# Side-chain swaps in a minibinder against a VOC domain-containing protein

The target was a VOC domain-containing protein from a Dehalococcoidia bacterium.

Target sequence: MGRGRICRNRAASLWSEDRRGTVTEIRPCFAAFHVEDLEASARFYRDGLGIDLKPNDDPRHEEISWHDPYFHFALFPKEAPREPSLGLFVEDLDVAHERLVGMGAQVDREPYVAPWGREARYLDPDGNLISITERKTHRTQGQ

Starting binder: DEEAEEIVEEVKEKAEELLSSEGVSSNSKSYAKLAQKVLSEYEESDSNDELLEQLEILQLNIRRMLAYYNSSIEKQ

Here is the predicted structure of the unmutated complex.
Amino acid sequence: MGRGRICRNRAASLWSEDRRGTVTEIRPCFAAFHVEDLEASARFYRDGLGIDLKPNDDPRHEEISWHDPYFHFALFPKEAPREPSLGLFVEDLDVAHERLVGMGAQVDREPYVAPWGREARYLDPDGNLISITERKTHRTQGQ
Amino acid sequence: DEEAEEIVEEVKEKAEELLSSEGVSSNSKSYAKLAQKVLSEYEESDSNDELLEQLEILQLNIRRMLAYYNSSIEKQ
């Protein structure tokens, strides 16, 4: 039953059957900022933190970015089109979508298929644009 | 593991494709080299689950980079 943790008359059914941890893992996959001065910001991250942001091949706008194996960090010019500022991987996009819609989230872009996988976009309650990309866990971890 | 083998082969193939592509950005080349490094570490390991997860993420991002690259050359 929905709730902040309803009473356990449902058979003290431990919440493992309803727990989100058994279905969907959430992992941050990127962050991005729109900045006034791309070169000044690039110097800040490069010289201050050793993060060497470099141009990429996005045909839609100028962007500099940096990666490690798990995470993507990008900067856009202030005038560039709006892009998600936070990206998350989820294991099951349909479950995440239904949950967010059930909470009344604004959908910016319905689930769609891209060459890199399924993804969708939402606005959080403060209007931050969030990207959610489906990534299934590898099958050998079921044991 | 058949799924793991498929991931390894795709990342290997697509990383090489990025590196051999004319005019591809330095960021994409750097990412492809990172992918090759992770592949090498994975192949030397005993089925390291953390490295496999990295390869899964690299696979998605390399697909995205190739898609963007191909779009960029179509505009020429």
């Amino acid at each position: 039953m929905g709730r902040g943790r309803i009473c356990r008359n449902r058979a003290a059914s431990l919440w493992s059957e309803d727990r989100r941890g058994t279905v969907t893992e959430i992992r941050p996959c990127f962050a991005a900022f729109h900045v006034e001065d791309l070169e000044a910001s690039a110097r800040f991250y490069r010289d201050g933190l050793g993060i060497d942001l470099k141009p990429n091949d996005d045909p839609r706008h100028e962007e500099i970015s940096w990666h490690d194996p798990y995470f993507h960090f990008a900067l856009f010019p202030k005038e560039a089109p709006r892009e998600p500022s936070l990206g998350l991987f989820v294991e099951d996009l349909d479950v995440a979508h239904e949950r967010l819609v059930g909470m009344g989230a604004q959908v910016d872009r319905e689930p769609y298929v891209a060459p890199w996988g399924r993804e969708a976009r939402y606005l959080d309650p403060d209007g931050n644009l969030i990207s959610i990309t489906e990534r299934k866990t590898h099958r050998t971890q079921g044991q | 593991d058949e799924e793991a083998e498929e991931i390894v082969e795709e990342v290997k193939e697509k990383a090489e494709e990025l590196l051999s592509s004319e005019g591809v950005s330095s960021n994409s080349k750097s990412y492809a080299k990172l992918a090759q490094k992770v592949l090498s570490e994975y192949e030397e390991s005993d089925s390291n689950d953390e490295l496999l997860e990295q390869l899964e993420i690299l696979q998605l991002n390399i697909r995205r980079m190739l898609a963007y690259y191909n779009s960029s050359i179509e505009k020429q």

None of these binders was made or assayed, and every structure and effect on binding is a computed prediction.

Mutant 1. S25→R/I57→D ranked about level with the starting design, which remained the running best. In a binder loop, R25 kept the backbone hydrogen bond to target D57 and added a salt bridge to target E62. On helix 3, the new aspartate gave up isoleucine's packing on target Y70 and paired with target R27 and R135, while binder E53 lost its bridges to those arginines. One acid had apparently displaced another.

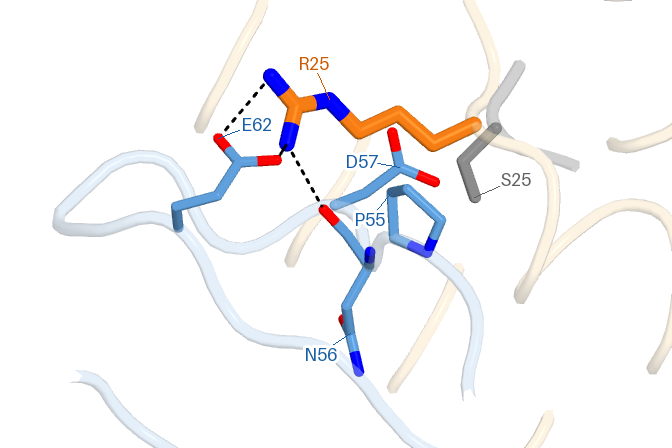
S25→R near target P55, N56, D57 and E62, with the old side chain gray, the new one orange and target residues blue. Throughout, dashed lines are the polar contacts of just the one model drawn; the text counts only contacts that most of the models share.

Mutant 2. S26→L/E56→S was predicted to bind far worse than the running best. S26, on helix 2, had only grazed target K54 and P55, whereas E56, on helix 3, had formed a salt bridge with target R135 and both hydrogen-bonded to and packed on H138. The mutant could not be placed reliably on the target, and neither swap could be singled out as the cause.

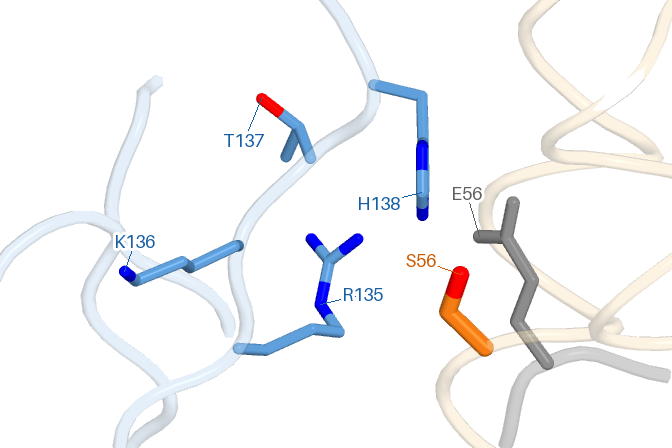
E56→S beside target R135, K136, T137 and H138.

Mutant 3. E3→R left predicted binding essentially unchanged and was not kept. The glutamate on helix 1 had scarcely reached target H138. Arginine packed on H138 and Q141 and hydrogen-bonded to Q141, while binder S25 lost its packing on target N56. Extra contact with the end of the target chain brought no net benefit.

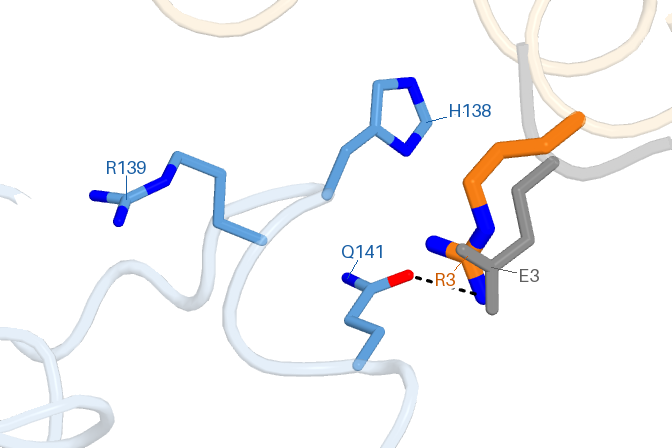
E3→R near target H138, R139 and Q141.

Mutant 4. E56→I was predicted to be harmless but no improvement, so the running best stood. Isoleucine still lay against target R135 and H138, without the glutamate's salt bridge or hydrogen bonds. Those polar contacts were evidently dispensable here, perhaps because exposed charges gain little by exchanging water for a protein partner.

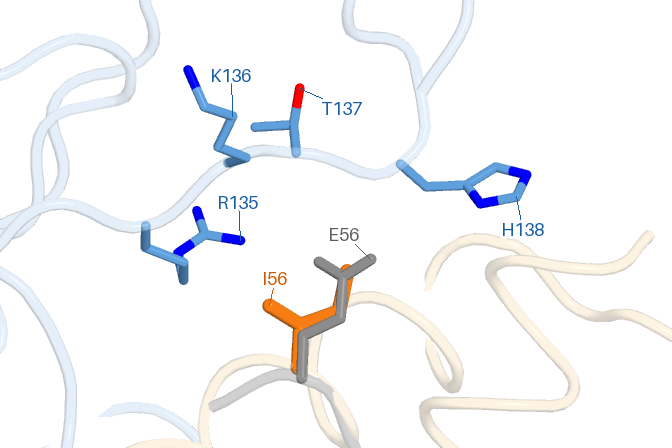
E56→I with target R135, K136, T137 and H138.

Mutant 5. E53→Q ranked alongside the running best without replacing it. On helix 3, E53 had bridged to target R27 and R135 and packed on Y70, while the neutral glutamine merely brushed E25 and R27. Losing the charge cost little, possibly because the nearby acid, target E25, had offset some of the arginines' attraction.

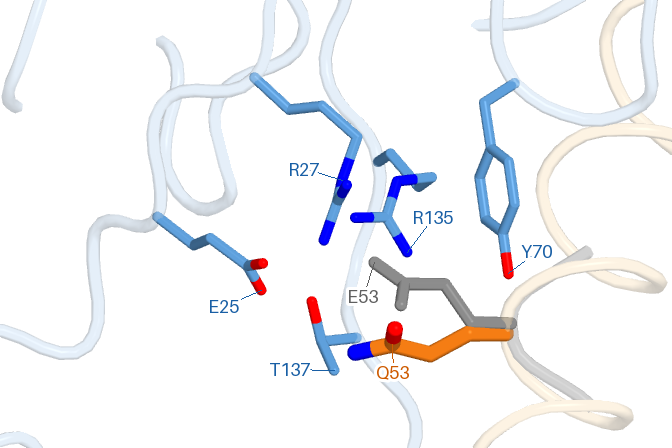
E53→Q among target E25, R27, Y70 and R135.

Mutant 6. E3→N was expected to be neither a stronger nor a weaker binder, and was set aside. Asparagine exchanged a faint touch on target H138 for a hydrogen bond to Q141, and binder E53 gained a salt bridge to target R139. With acidic, basic and neutral residues all faring alike, position 3 appeared to be peripheral.

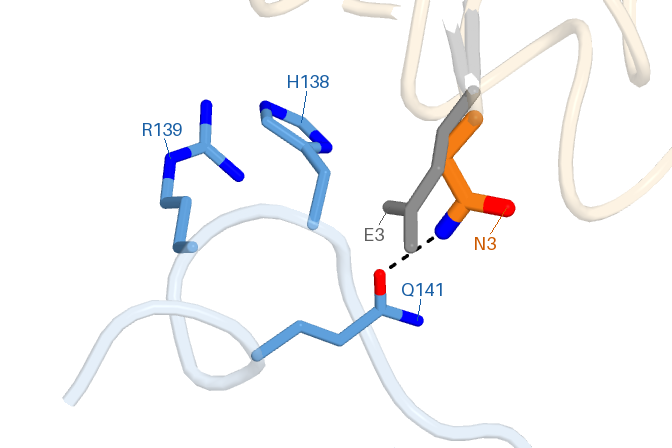
E3→N near target H138, R139 and Q141.

Mutant 7. R64→S was predicted to impair binding and was dropped. The arginine on helix 3 had packed against target W116, and without it no dependable pose emerged. A long, flat-tipped arginine can cover an indole ring, and serine was probably too short to do so.

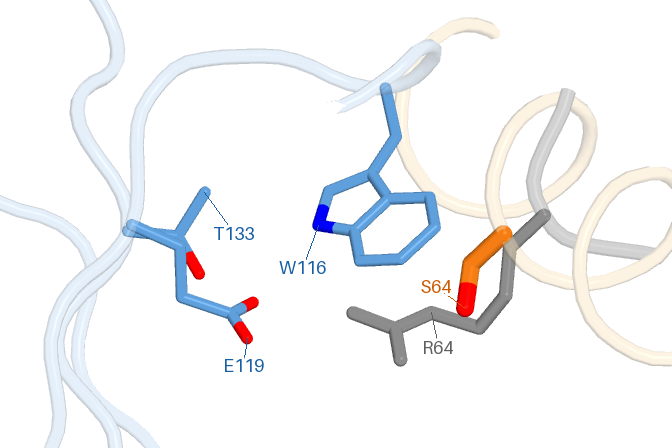
R64→S with target W116, E119 and T133.

Mutant 8. N61→Y was predicted to bind better and became the running best. The asparagine on helix 3 had made no lasting contact with the target. Tyrosine packed on target H72 and hydrogen-bonded to the backbone of C29, so its ring seemingly filled unused space while its hydroxyl found a polar partner. Binder S30 and Y31 also gained hydrogen bonds to target H67 and H72, respectively. Binder S25 lost its hold on target N56 and D57, and S26 took up a backbone hydrogen bond to D57.

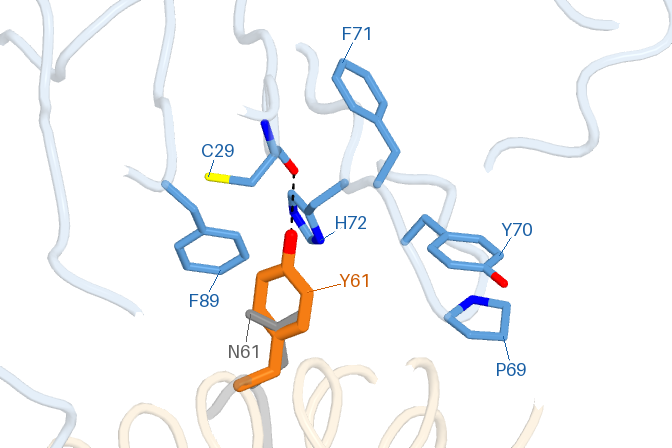
N61→Y among target C29, P69, Y70, H72 and F89.

Mutant 9. Y31→E/E53→D ranked far lower than the running best. On helix 2, E31 hydrogen-bonded to target H67 and H72 but lacked the tyrosine's packing on H72, and binder S30 lost its bond to H67. D53 kept the salt bridges to target R27 and R135 and avoided close approach to E25. The missing aromatic ring was thus the likelier cause, although the swaps were not tried separately.

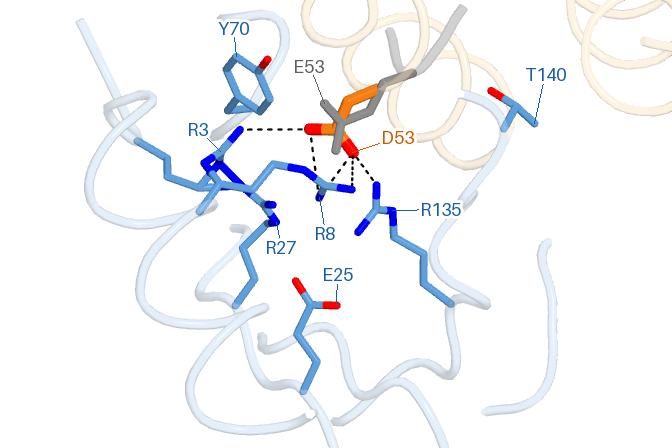
E53→D near target E25, R27, Y70 and R135.

Mutant 10. A4→I was predicted to be harmful and was not retained. On helix 1, isoleucine packed on target H138, which alanine had hardly reached. Binder N27 gained hydrogen bonds to target S65 and H67, but S26 and S30 lost theirs to D57 and H67. The added bulk may have shifted the binder, though these mixed changes did not clearly explain the result.

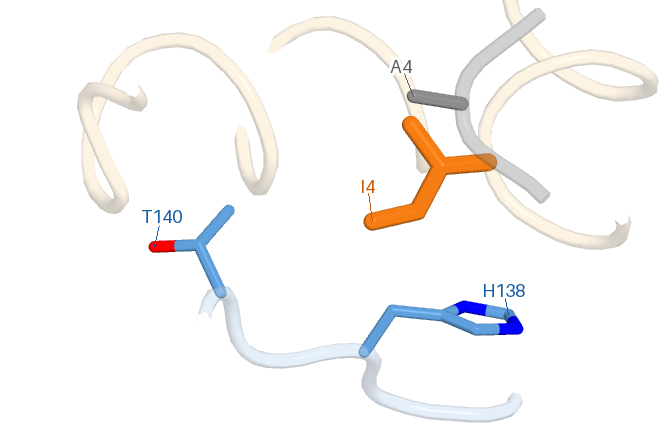
A4→I beside target H138 and T140.

Mutant 11. Y61→E/R64→L was expected to be a far weaker binder than the running best. It removed the tyrosine that engaged target C29 and H72, together with the arginine that packed on W116 and, in the running best, formed a salt bridge with E119. No trustworthy pose was found. The result fitted the earlier evidence for both positions without showing which loss mattered more.

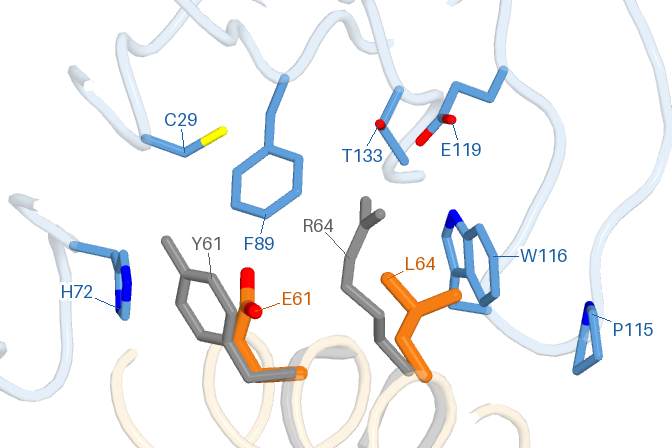
Y61→E/R64→L laid onto the earlier design's pose, near target C29, H72, W116 and E119.

Mutant 12. Y31→F was predicted to bind worse, and the tyrosine stayed. Phenylalanine still packed on target H67 and H72 but, lacking a hydroxyl, could not hydrogen-bond to H72. Binder S30 lost its bond to target H67, L34 lost its packing on D68, and bonding to D57 moved from S26 back to S25. The hydroxyl probably helped to hold helix 2 in register.

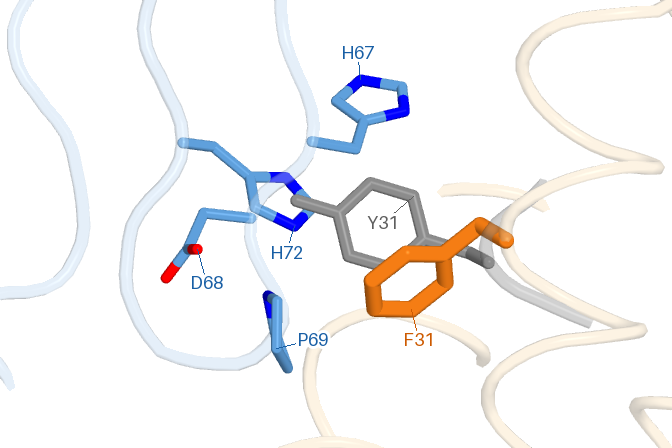
Y31→F by target H67, D68, P69 and H72, with the old binder laid onto the new pose.

Mutant 13. E53→S/I57→M ranked lower than the running best. Serine traded the salt bridges to target R27 and R135 for a hydrogen bond to Y70. Methionine kept the isoleucine's packing on target Y70, F89 and R135 and also reached R27. However, binder Q54 lost its bond to target Y70, and Y61 its packing on H72. Since E53→Q had been tolerated earlier, the lost charge alone seemed an incomplete explanation, and the methionine may have disturbed the seating of helix 3.

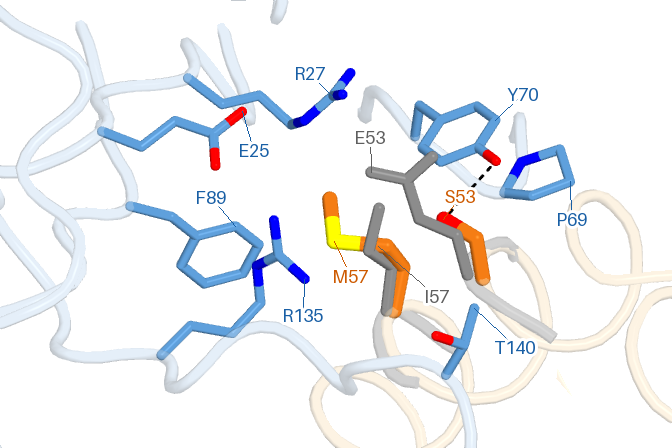
E53→S/I57→M among target E25, R27, Y70, F89 and R135.

Mutant 14. S25→D was predicted to improve binding and was carried forward with Y61 as the running best. By this stage, the loop serine had only a slight touch on target N56 and D57. Aspartate packed on N56 and hydrogen-bonded to it, while neighbouring binder S26 gained hydrogen bonds to N56 and the backbone of D57. Aspartate often caps the start of a helix, and it may have steadied helix 2 enough to outweigh the nearness of acidic target residues.

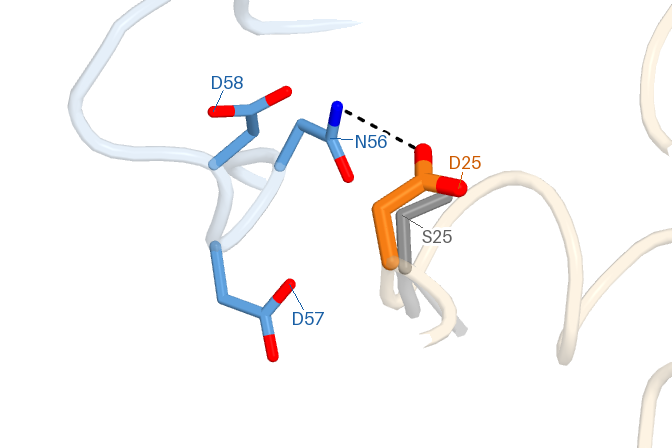
S25→D beside target N56, D57 and D58.

Mutant 15. V38→S/E56→L was predicted to impair binding severely and was discarded. Position 38, on helix 2, only skimmed target P69 with either residue. L56 packed on target H138 in place of the salt bridge to R135, and the more distant binder D25 lost its contacts with target N56. Because E56→I had been harmless earlier, the lost bridge was a weak explanation. Removing the valine might have loosened the binder's own fold, but the contacts did not settle this.

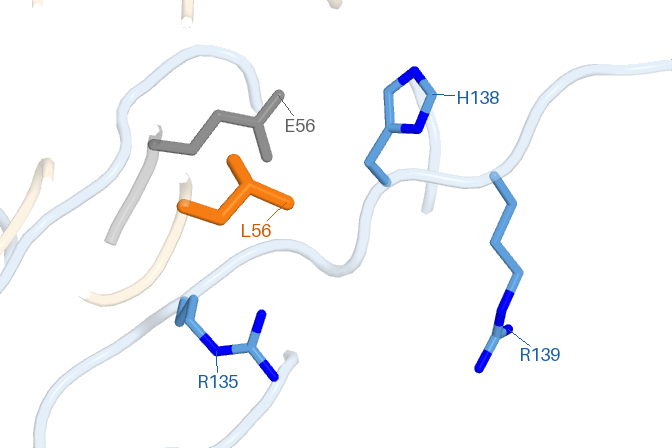
E56→L near target R135, H138 and R139.

Mutant 16. I7→M made no appreciable difference to predicted binding, and the running best was unchanged. Neither side chain at this helix 1 position made a persistent contact with the target, consistent with a neutral exchange of similar hydrophobic residues.

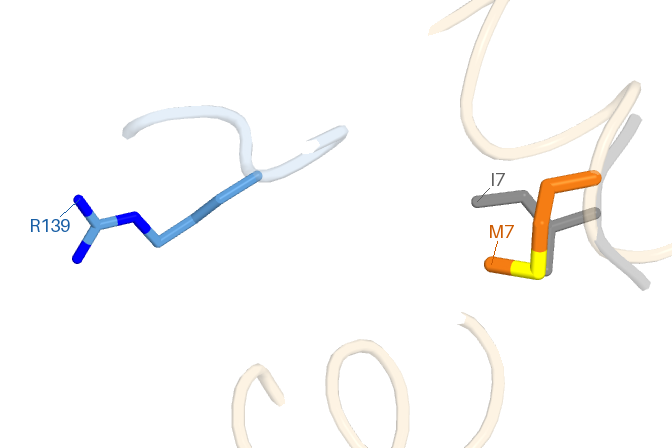
I7→M with target R139.

Mutant 17. N27→I/S47→G was expected to be a stronger binder and became the running best. On helix 2, I27 kept the asparagine's backbone hydrogen bond and packing with target N56, but replaced its hydrogen bonds to E63 and S65 with packing on E63. Loop position 47 stayed clear of the target, and binder Y68 lost its packing on target W116. Nonpolar contact may have suited position 27, or glycine may have eased the loop's turn, and the paired swaps could not distinguish these.

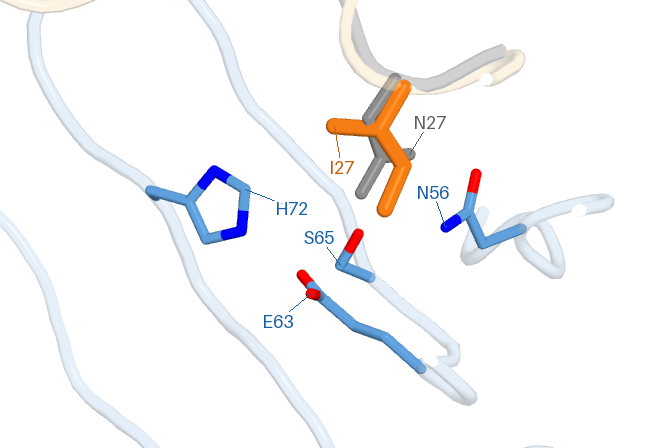
N27→I among target N56, E63, S65 and H72.

Mutant 18. Y31→W ranked lower than the running best and was not adopted. Tryptophan packed on target H67 and H72 but missed the tyrosine's hydrogen bond to H72. Binder Y61 bonded to that histidine instead, and I57 lost its packing on target R27. As with phenylalanine, an aromatic ring without the hydroxyl appeared insufficient.

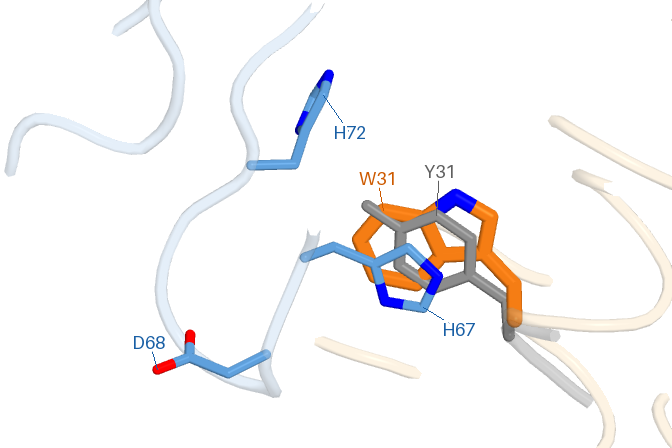
Y31→W beside target H67, D68 and H72.

The best design overall was mutant 17, which carried S25→D/N27→I/S47→G/N61→Y. It was predicted to bind far better than the starting design, with a confidently modelled interface.

Final binder: DEEAEEIVEEVKEKAEELLSSEGVDSISKSYAKLAQKVLSEYEESDGNDELLEQLEILQLYIRRMLAYYNSSIEKQ

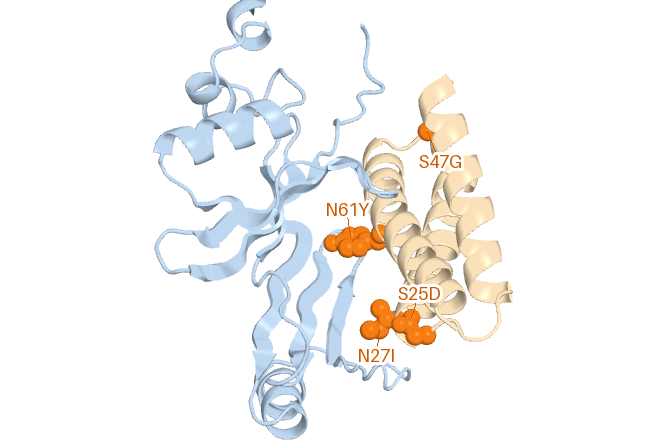
The whole final complex, with the target pale blue, the binder pale orange and side chains that differ from the start as orange spheres.

Against this target, the predictions favored tyrosines at binder positions 31 and 61, each supplying a ring and a hydrogen-bonding group. Y31 packed on target H67 and H72 and bonded to H72, while Y61 packed on H72 and bonded to the C29 backbone. They also favored a long arginine at 64, against target W116 and E119, and a short acid at 25, which engaged target N56 together with binder S26. Isoleucine at 27 and glycine at 47 were supported only as a pair. Binder L34, I57 and L60 provided nonpolar packing around target P69, Y70 and F89, although none was varied alone.

The changes the predictions disfavored were phenylalanine or tryptophan at 31, serine at 64 and the bulkier isoleucine at 4. Positions 3 and 7 tolerated the swaps tried. The acids at 53 and 56 could each be replaced singly without predicted cost, though paired swaps involving them fared poorly. Extra contacts at the edge of the interface offered little, and the modelled preference was for close packing joined to well-placed hydrogen bonds around the target's H72 and N56.